The target was an AlpA family transcriptional regulator from Pseudomonadaceae: MAAHTNPVQLPRRFIKLAQVKEYTSLSTSEIYRRIAAGTFPKQVKLGPKSSCFVESEVLAWCEQMAAQREVA

The starting binder was an antibody Fv: VH: EVQLLESGGGLVQPGGSLRLSCAASGFTIKNSMMGWVRQAPGKGLEWVSSILAGSDLTYYADSVKGRFTISRDNSKNTLYLQMNSLRAEDTAVYYCAKGLGLFSPSAFDYWGQGTLVTVSS VL: DIQMTQSPSSLSASVGDRVTITCRASQYIDTDLNWYQQKPGKAPKLLIYSASKLQSGVPSRFSGSGSGTDFTLTISSLQPEDFATYYCQQDNGTSLTFGQGTKVEIK

In silico complex, binder last:
Amino acid sequence: MAAHTNPVQLPRRFIKLAQVKEYTSLSTSEIYRRIAAGTFPKQVKLGPKSSCFVESEVLAWCEQMAAQREVA
Amino acid sequence: EVQLLESGGGLVQPGGSLRLSCAASGFTIKNSMMGWVRQAPGKGLEWVSSILAGSDLTYYADSVKGRFTISRDNSKNTLYLQMNSLRAEDTAVYYCAKGLGLFSPSAFDYWGQGTLVTVSS
Amino acid sequence: DIQMTQSPSSLSASVGDRVTITCRASQYIDTDLNWYQQKPGKAPKLLIYSASKLQSGVPSRFSGSGSGTDFTLTISSLQPEDFATYYCQQDNGTSLTFGQGTKVEIK
Repeated sequence: MAAHTNPVQLPRRFIKLAQVKEYTSLSTSEIYRRIAAGTFPKQVKLGPKSSCFVESEVLAWCEQMAAQREVA
Repeated sequence: EVQLLESGGGLVQPGGSLRLSCAASGFTIKNSMMGWVRQAPGKGLEWVSSILAGSDLTYYADSVKGRFTISRDNSKNTLYLQMNSLRAEDTAVYYCAKGLGLFSPSAFDYWGQGTLVTVSS
Repeated sequence: DIQMTQSPSSLSASVGDRVTITCRASQYIDTDLNWYQQKPGKAPKLLIYSASKLQSGVPSRFSGSGSGTDFTLTISSLQPEDFATYYCQQDNGTSLTFGQGTKVEIK
């Protein structure tokens, strides 16, 4: 192991739409509406009928929404 | 009016370090996906790094991973690129750019004019 | 990483010509493909996003098409200000990759 280490990038985990819905409580249509508006992490296309989401992006979106809620 | 202004470029020896800055106006960088794209003299565009809206989530090209760190200071509305262990192949004009989307890597719809980094002995 | 290959690397054309530039991705990217124009000494300018959507302020003579792995940028009638280098760029997943560029020169 070198005496000095550079920052390490953690592996990306892919999750399916069902898990996204569990994390976010959003409907399928709401997820895709937000993706089209650029306000939700877009899916990663693995093929014509195969897609997934990056788990860290979805969780970060959740944290962002919680942080942006209004106090009043 | 969205504007991006890079600074901090210059001449540095191999193995050295530089920090690039990108002052943003006309929008809040906390709420945007931001990135760095470089272009070696006479060559094409190469994506370097991105940081997503409102999070610490960052992405790096393999060529710079472990050597470069993207960050932002939301109080100064400024994006940074810390470049360590610089190599001759890092010589390029470095552009700061704003993403069209927020929460995933996306197209860049606004660009600065670039700052030149030259890595030479 | 996803490799993006543009064709041709350069071309010569006259004002008024129809110009077609192609871009091929090494794997499926659906419509996550963008096109940029760059003039010498200037920053790139976004022309097309999501394969076919025209960015605000870009002339309608520019159009994009394709999905999956094969994409096309078309300039329907080349103008003097269109002599530039054009780049495709994928934004699928966790990385961004540019094509090598296509230089469009005056014939």

Numbering runs sequentially along each chain. Binder residues are labelled heavy or light, and all others belong to the target. Every structure and binding outcome here was estimated by computation, and none was measured.

The site spanned the target's loop and strand from Gly38 to Pro48, a helix carrying Glu57, Trp61 and Gln64, and the loop residue Arg12. The heavy chain covered the helix and the start of that loop, while the light chain faced Lys42, Lys45 and Pro48. Both reached Arg12.

## Round 1: heavy Pro105Ala

Heavy Pro105, in CDR-H3, only grazed Lys42 and Glu57. In the event of Pro105Ala, affinity was predicted to fall sharply, and no reliable pose emerged. Such slight contacts did not explain the loss.

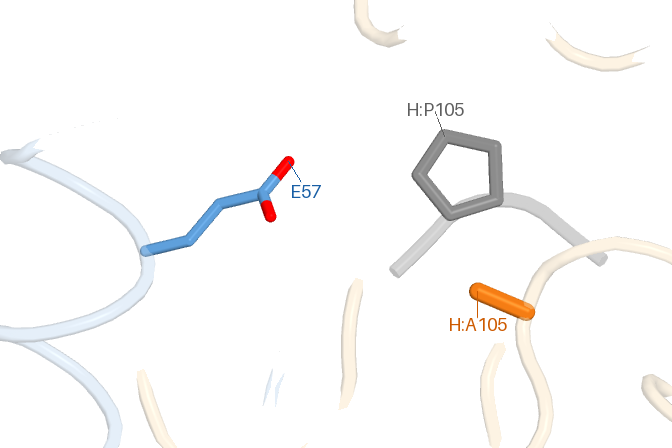
Heavy Pro105Ala laid onto the earlier pose near Glu57, with the old side chain gray, the new one orange and target residues blue. Each close-up shows one of several predicted models, with close polar atoms joined by dashes; the discussion ignores those that don't recur across predictions.

## Round 2: light Tyr28Arg

Light Tyr28, in CDR-L1, lay against Lys45, Gly47 and Pro48. If Tyr28Arg were made, the prediction was that binding would be compromised. The model could not place the variant with confidence. A flexible cation was probably a poor substitute for a flat ring beside a lysine.

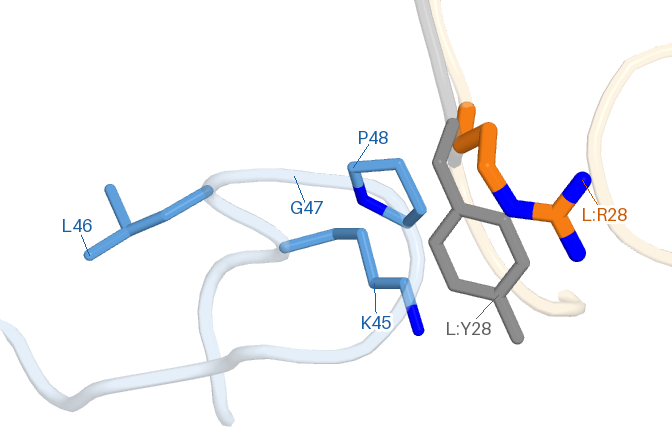
Light Tyr28Arg beside Lys45, Leu46, Gly47 and Pro48.

## Round 3: light Tyr28Leu

The same ring over Lys45, Gly47 and Pro48 gave way to an aliphatic side chain. In the presence of Tyr28Leu, modelled binding appeared greatly diminished, with no dependable pose. Hydrophobicity alone seemed insufficient, perhaps because a branched chain cannot lie against glycine and proline as a ring does.

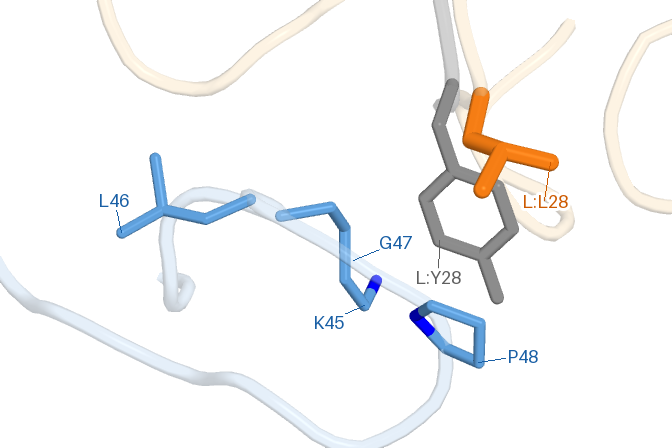
Light Tyr28Leu with the target stretch from Lys45 to Pro48.

## Round 4: light Asn92Trp

Light Asn92, in CDR-L3, hydrogen-bonded to the backbone of Lys45. With Asn92Trp, affinity was expected to drop steeply, and the pose was uncertain. The indole probably crowded the target strand and could not reproduce the amide's bond.

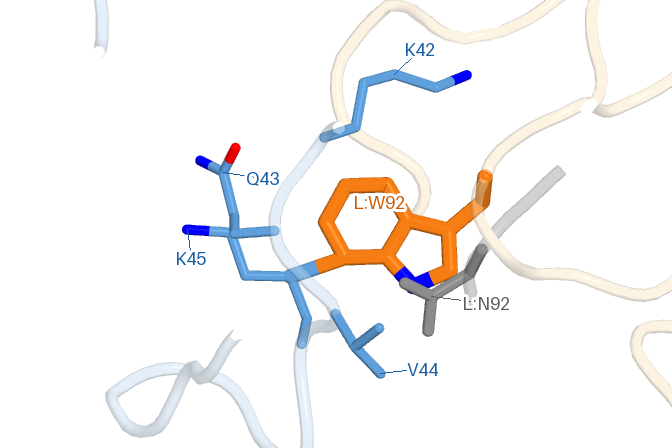
Light Asn92Trp near Lys42, Gln43, Val44 and Lys45.

## Round 5: heavy Ser104Arg

Heavy Ser104, in CDR-H3, hydrogen-bonded to both Glu57 and the Lys42 backbone. Were Ser104Arg made, predicted binding would be severely compromised. No convincing pose was found. Although arginine could in principle pair with Glu57, it was probably too large for a space bridged by a small hydroxyl.

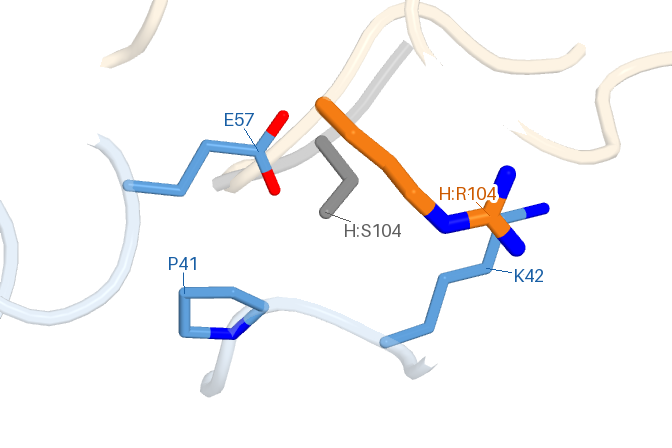
Heavy Ser104Arg laid onto the earlier pose, with Pro41, Lys42 and Glu57.

## Round 6: heavy Met33Arg + Leu100Lys

Neither heavy Met33 in CDR-H1 nor heavy Leu100 in CDR-H3 touched the target consistently. In the presence of both mutations, computed binding appeared much weaker, and the pose was unresolved. Target contacts offered no explanation. The new charges may have disturbed the binder's own loops, but neither mutation could be blamed individually.

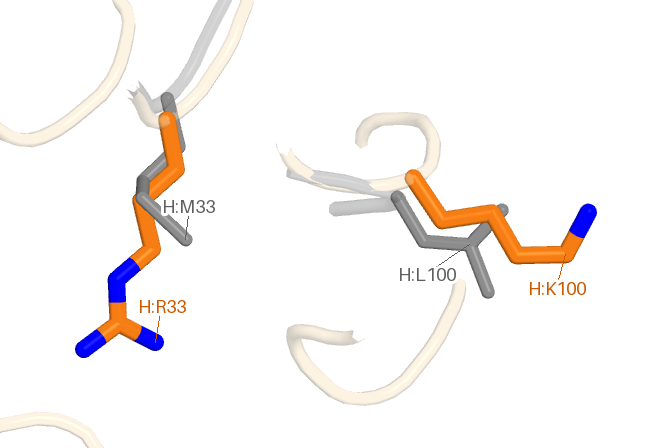
Heavy Met33Arg + Leu100Lys laid onto the earlier pose, with no target residue close enough to draw.

## Round 7: light Asp30Ser

Light Asp30, in CDR-L1, rested against Lys45 and formed a salt bridge with it. In the event of Asp30Ser, affinity was predicted to increase, and this became the best design so far.

The serine still touched Lys45. Light Thr94 gained a hydrogen bond to Arg12, while heavy Tyr59 lost its packing there. The salt bridge appeared dispensable, possibly because an exposed ion pair barely repays the cost of displacing water.

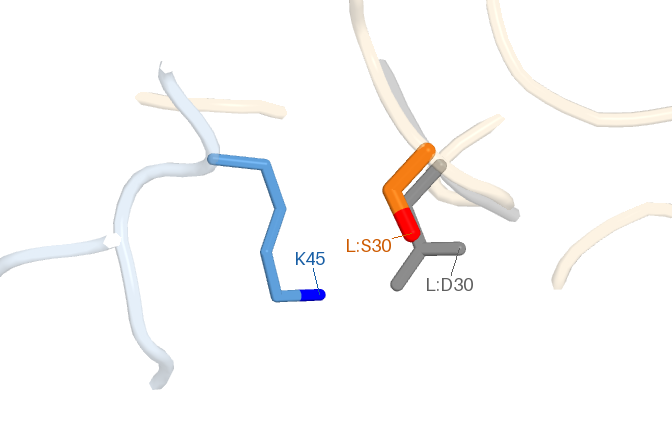
Light Asp30Ser next to Lys45.

## Round 8: light Asn92Leu

In the design now carrying light Ser30, light Asn92 both packed against Lys45 and bonded to its backbone. If Asn92Leu were made, binding would be expected to suffer badly. The variant had no trustworthy pose. Leucine is close to asparagine in size but has no polar group, which suggested that the hydrogen bond mattered.

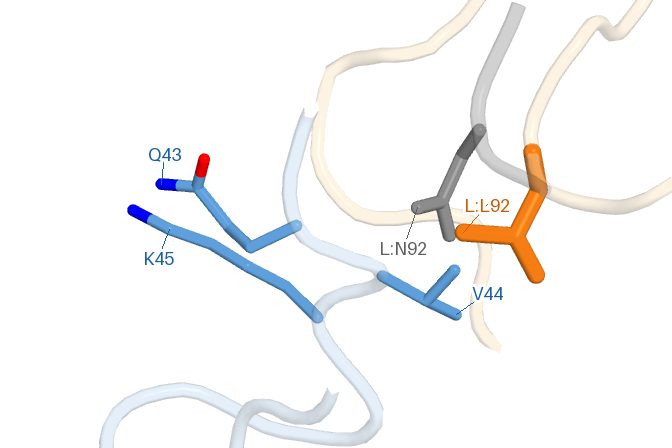
Light Asn92Leu beside Gln43, Val44 and Lys45.

## Round 9: heavy Pro105Arg

Heavy Pro105 now made a backbone hydrogen bond to Lys42. With Pro105Arg present, modelled binding appeared diminished. The arginine kept that bond and added a salt bridge to Glu57, but the pose shifted and heavy Ser104 lost its own bond to Glu57. The new ion pair may have displaced a better interaction.

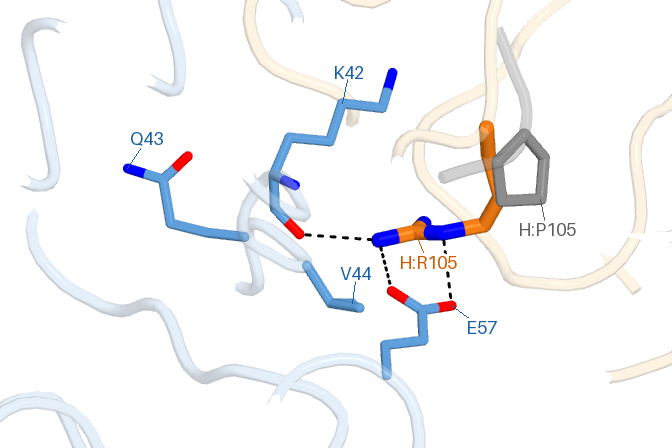
Heavy Pro105Arg with Lys42, Gln43, Val44 and Glu57.

## Round 10: heavy Pro105Leu + light Ser30Ala

Heavy Pro105 bonded to Lys42 through its backbone, and light Ser30 leaned on Lys45. Under the two mutations together, predicted affinity rose, and both were carried forward.

Light Ala30 kept the Lys45 contact, so a hydroxyl seemed unnecessary there. Heavy Leu105 merely brushed Lys42, and heavy Leu102 lost its backbone hydrogen bond with Gly38. These contacts did not account for the gain, and neither mutation could be credited alone.

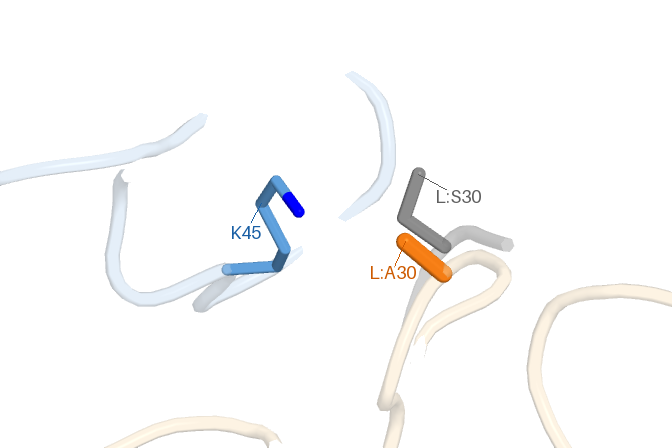
Light Ser30Ala beside Lys45.

## Round 11: light Asn92Gln

Light Asn92 still packed against Lys45 and bonded to its backbone. If Asn92Gln were made, computed binding would be impaired. The glutamine preserved the bond but packed against Val44 instead. Heavy Leu105 gained a backbone bond to Lys42, while light Asp32 lost a salt bridge to Lys45. Keeping an amide seemed to soften the loss relative to tryptophan or leucine, though the extra length probably disturbed the fit.

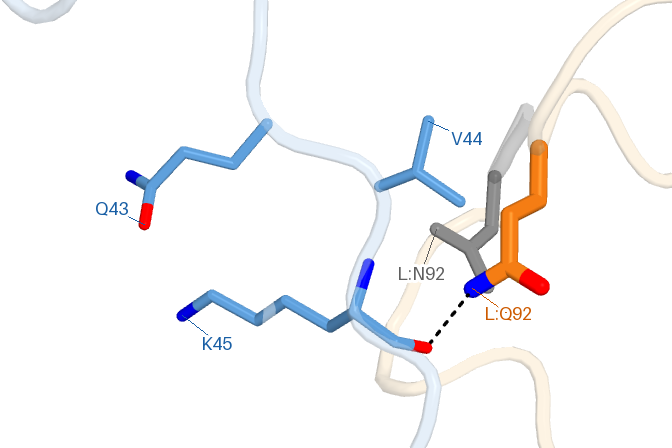
Light Asn92Gln near Gln43, Val44 and Lys45.

## Round 12: light Tyr28Ser

Light Tyr28 by now covered Lys45, Leu46, Gly47 and Pro48. In the presence of Tyr28Ser, predicted binding appeared far weaker. The serine made no lasting target contact. Despite a few new contacts elsewhere, heavy Ser104 lost its bond to Glu57 and light Asp91 its backbone bond to Lys42. The ring probably helped to anchor the wider interface.

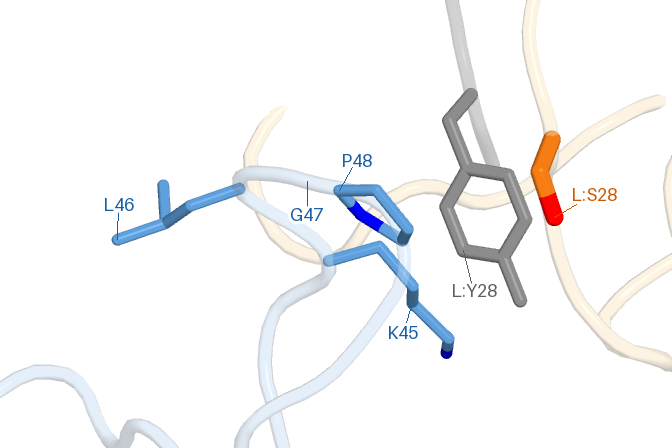
Light Tyr28Ser opposite Lys45, Leu46, Gly47 and Pro48.

## Round 13: heavy Gly54Tyr

Heavy Gly54, in CDR-H2, scarcely reached Gln64. In the event of Gly54Tyr, affinity was expected to increase, and the variant became the best design so far.

The tyrosine packed against Gln64, and light Asp32 gained packing on Lys45. The ring probably filled vacant space beside the helix, where it could cover the glutamine without introducing a charge.

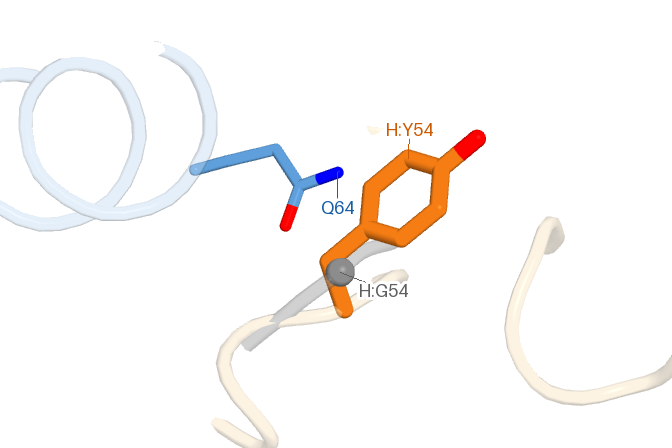
Heavy Gly54Tyr next to Gln64.

## Round 14: heavy Leu52Arg

Heavy Leu52, in CDR-H2, sat against Glu57. Were Leu52Arg made, modelled binding would be heavily compromised. The arginine formed a salt bridge with Glu57, bonded to the Lys42 backbone and touched Val44, but the binder adopted a different pose. As in round 9, pairing an arginine with Glu57 seemed to come at the expense of the original fit.

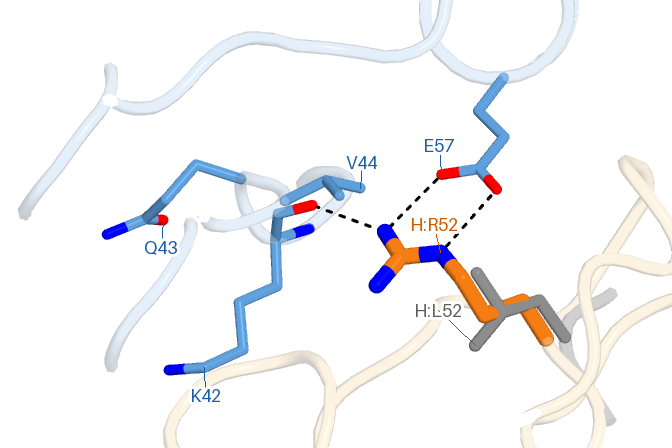
Heavy Leu52Arg with Lys42, Gln43, Val44 and Glu57, the old binder laid onto the new pose.

## Round 15: light Tyr28Glu

Light Tyr28 spanned Lys45 through Pro48. With Tyr28Glu in place, computed binding appeared reduced. The glutamate touched Lys45, Gly47 and Pro48 but missed Leu46 and formed no salt bridge. Light Asp32 lost its packing and ion pair with Lys45, although heavy Lys65 reached Gln9 and heavy Leu105 bonded to Lys42. Length apparently replaced only part of what the ring supplied.

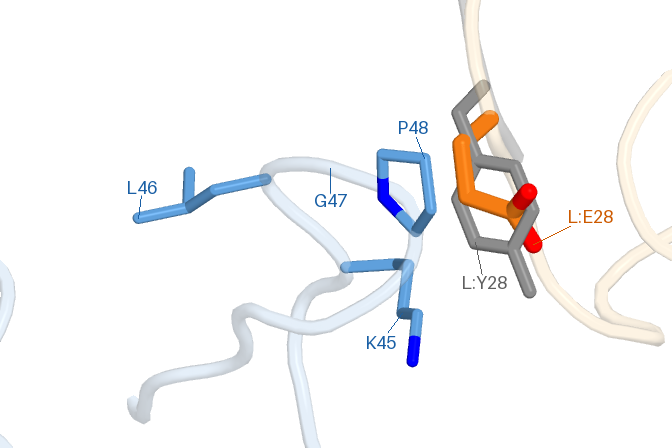
Light Tyr28Glu against Lys45, Leu46, Gly47 and Pro48.

## Round 16: light Asp91Asn + Gly93Ser

In CDR-L3, light Asp91 held Lys42 through a salt bridge and a backbone hydrogen bond, while light Gly93 just grazed Val44. In the event of both mutations, affinity was predicted to decrease greatly.

Light Asn91 kept only the backbone bond, and light Ser93 barely met Phe14 and Val44. Light Asp32 lost its hold on Lys45, and heavy Ser104 its packing on Lys42. The missing charge was a plausible cause, but replacing the glycine could also have strained the loop.

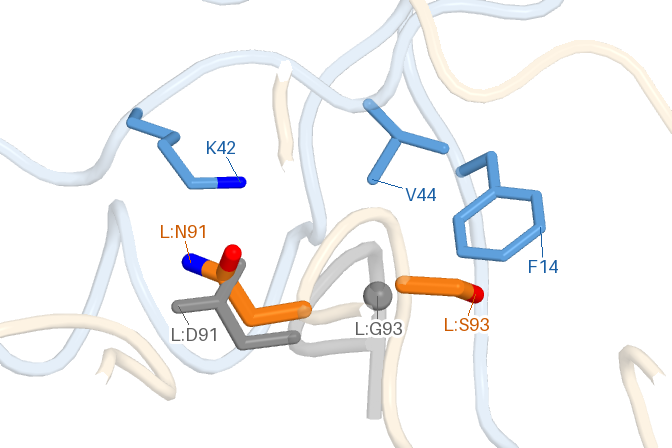
Light Asp91Asn + Gly93Ser with Phe14, Lys42 and Val44.

## The final design

The best design overall came from round 13 and carried heavy Gly54Tyr + heavy Pro105Leu + light Asp30Ala. It had a confidently modelled interface and was predicted to bind far better than the start.

Its sequence was: VH: EVQLLESGGGLVQPGGSLRLSCAASGFTIKNSMMGWVRQAPGKGLEWVSSILAYSDLTYYADSVKGRFTISRDNSKNTLYLQMNSLRAEDTAVYYCAKGLGLFSLSAFDYWGQGTLVTVSS VL: DIQMTQSPSSLSASVGDRVTITCRASQYIATDLNWYQQKPGKAPKLLIYSASKLQSGVPSRFSGSGSGTDFTLTISSLQPEDFATYYCQQDNGTSLTFGQGTKVEIK

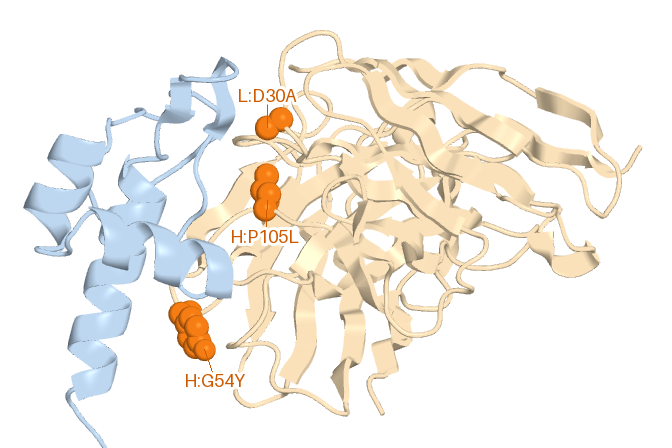
The whole final complex, with the target pale blue, the binder pale orange and side chains that differ from the start as orange spheres.

## What this target wants

Along the target strand, the predictions favored an aromatic ring at light 28 over Lys45 to Pro48, and a short amide at light 92 for the Lys45 backbone. Light 30 did better small and neutral. Light Asp32 paired with both Lys42 and Lys45, and light Asp91 with Lys42, though neither acid was tested alone.

At the helix, they favored a small hydroxyl at heavy 104 bridging Glu57 and Lys42, leucine at heavy 52 and tyrosine at heavy 54 against Gln64. Leucine at heavy 105 was supported only as part of a pair. Several other contacts went untested, including heavy Phe103 on Thr39, Phe40, Pro41 and Trp61, heavy Tyr59 on Arg12 and Glu57, and light Thr94 on Arg12 and Val54.

The predictions argued against removing the light 28 ring, lengthening light 92 or making it nonpolar, and shrinking heavy 105 to alanine. They also disfavored added positive charge: every variant that introduced arginine or lysine fared worse, even when it formed a salt bridge with Glu57.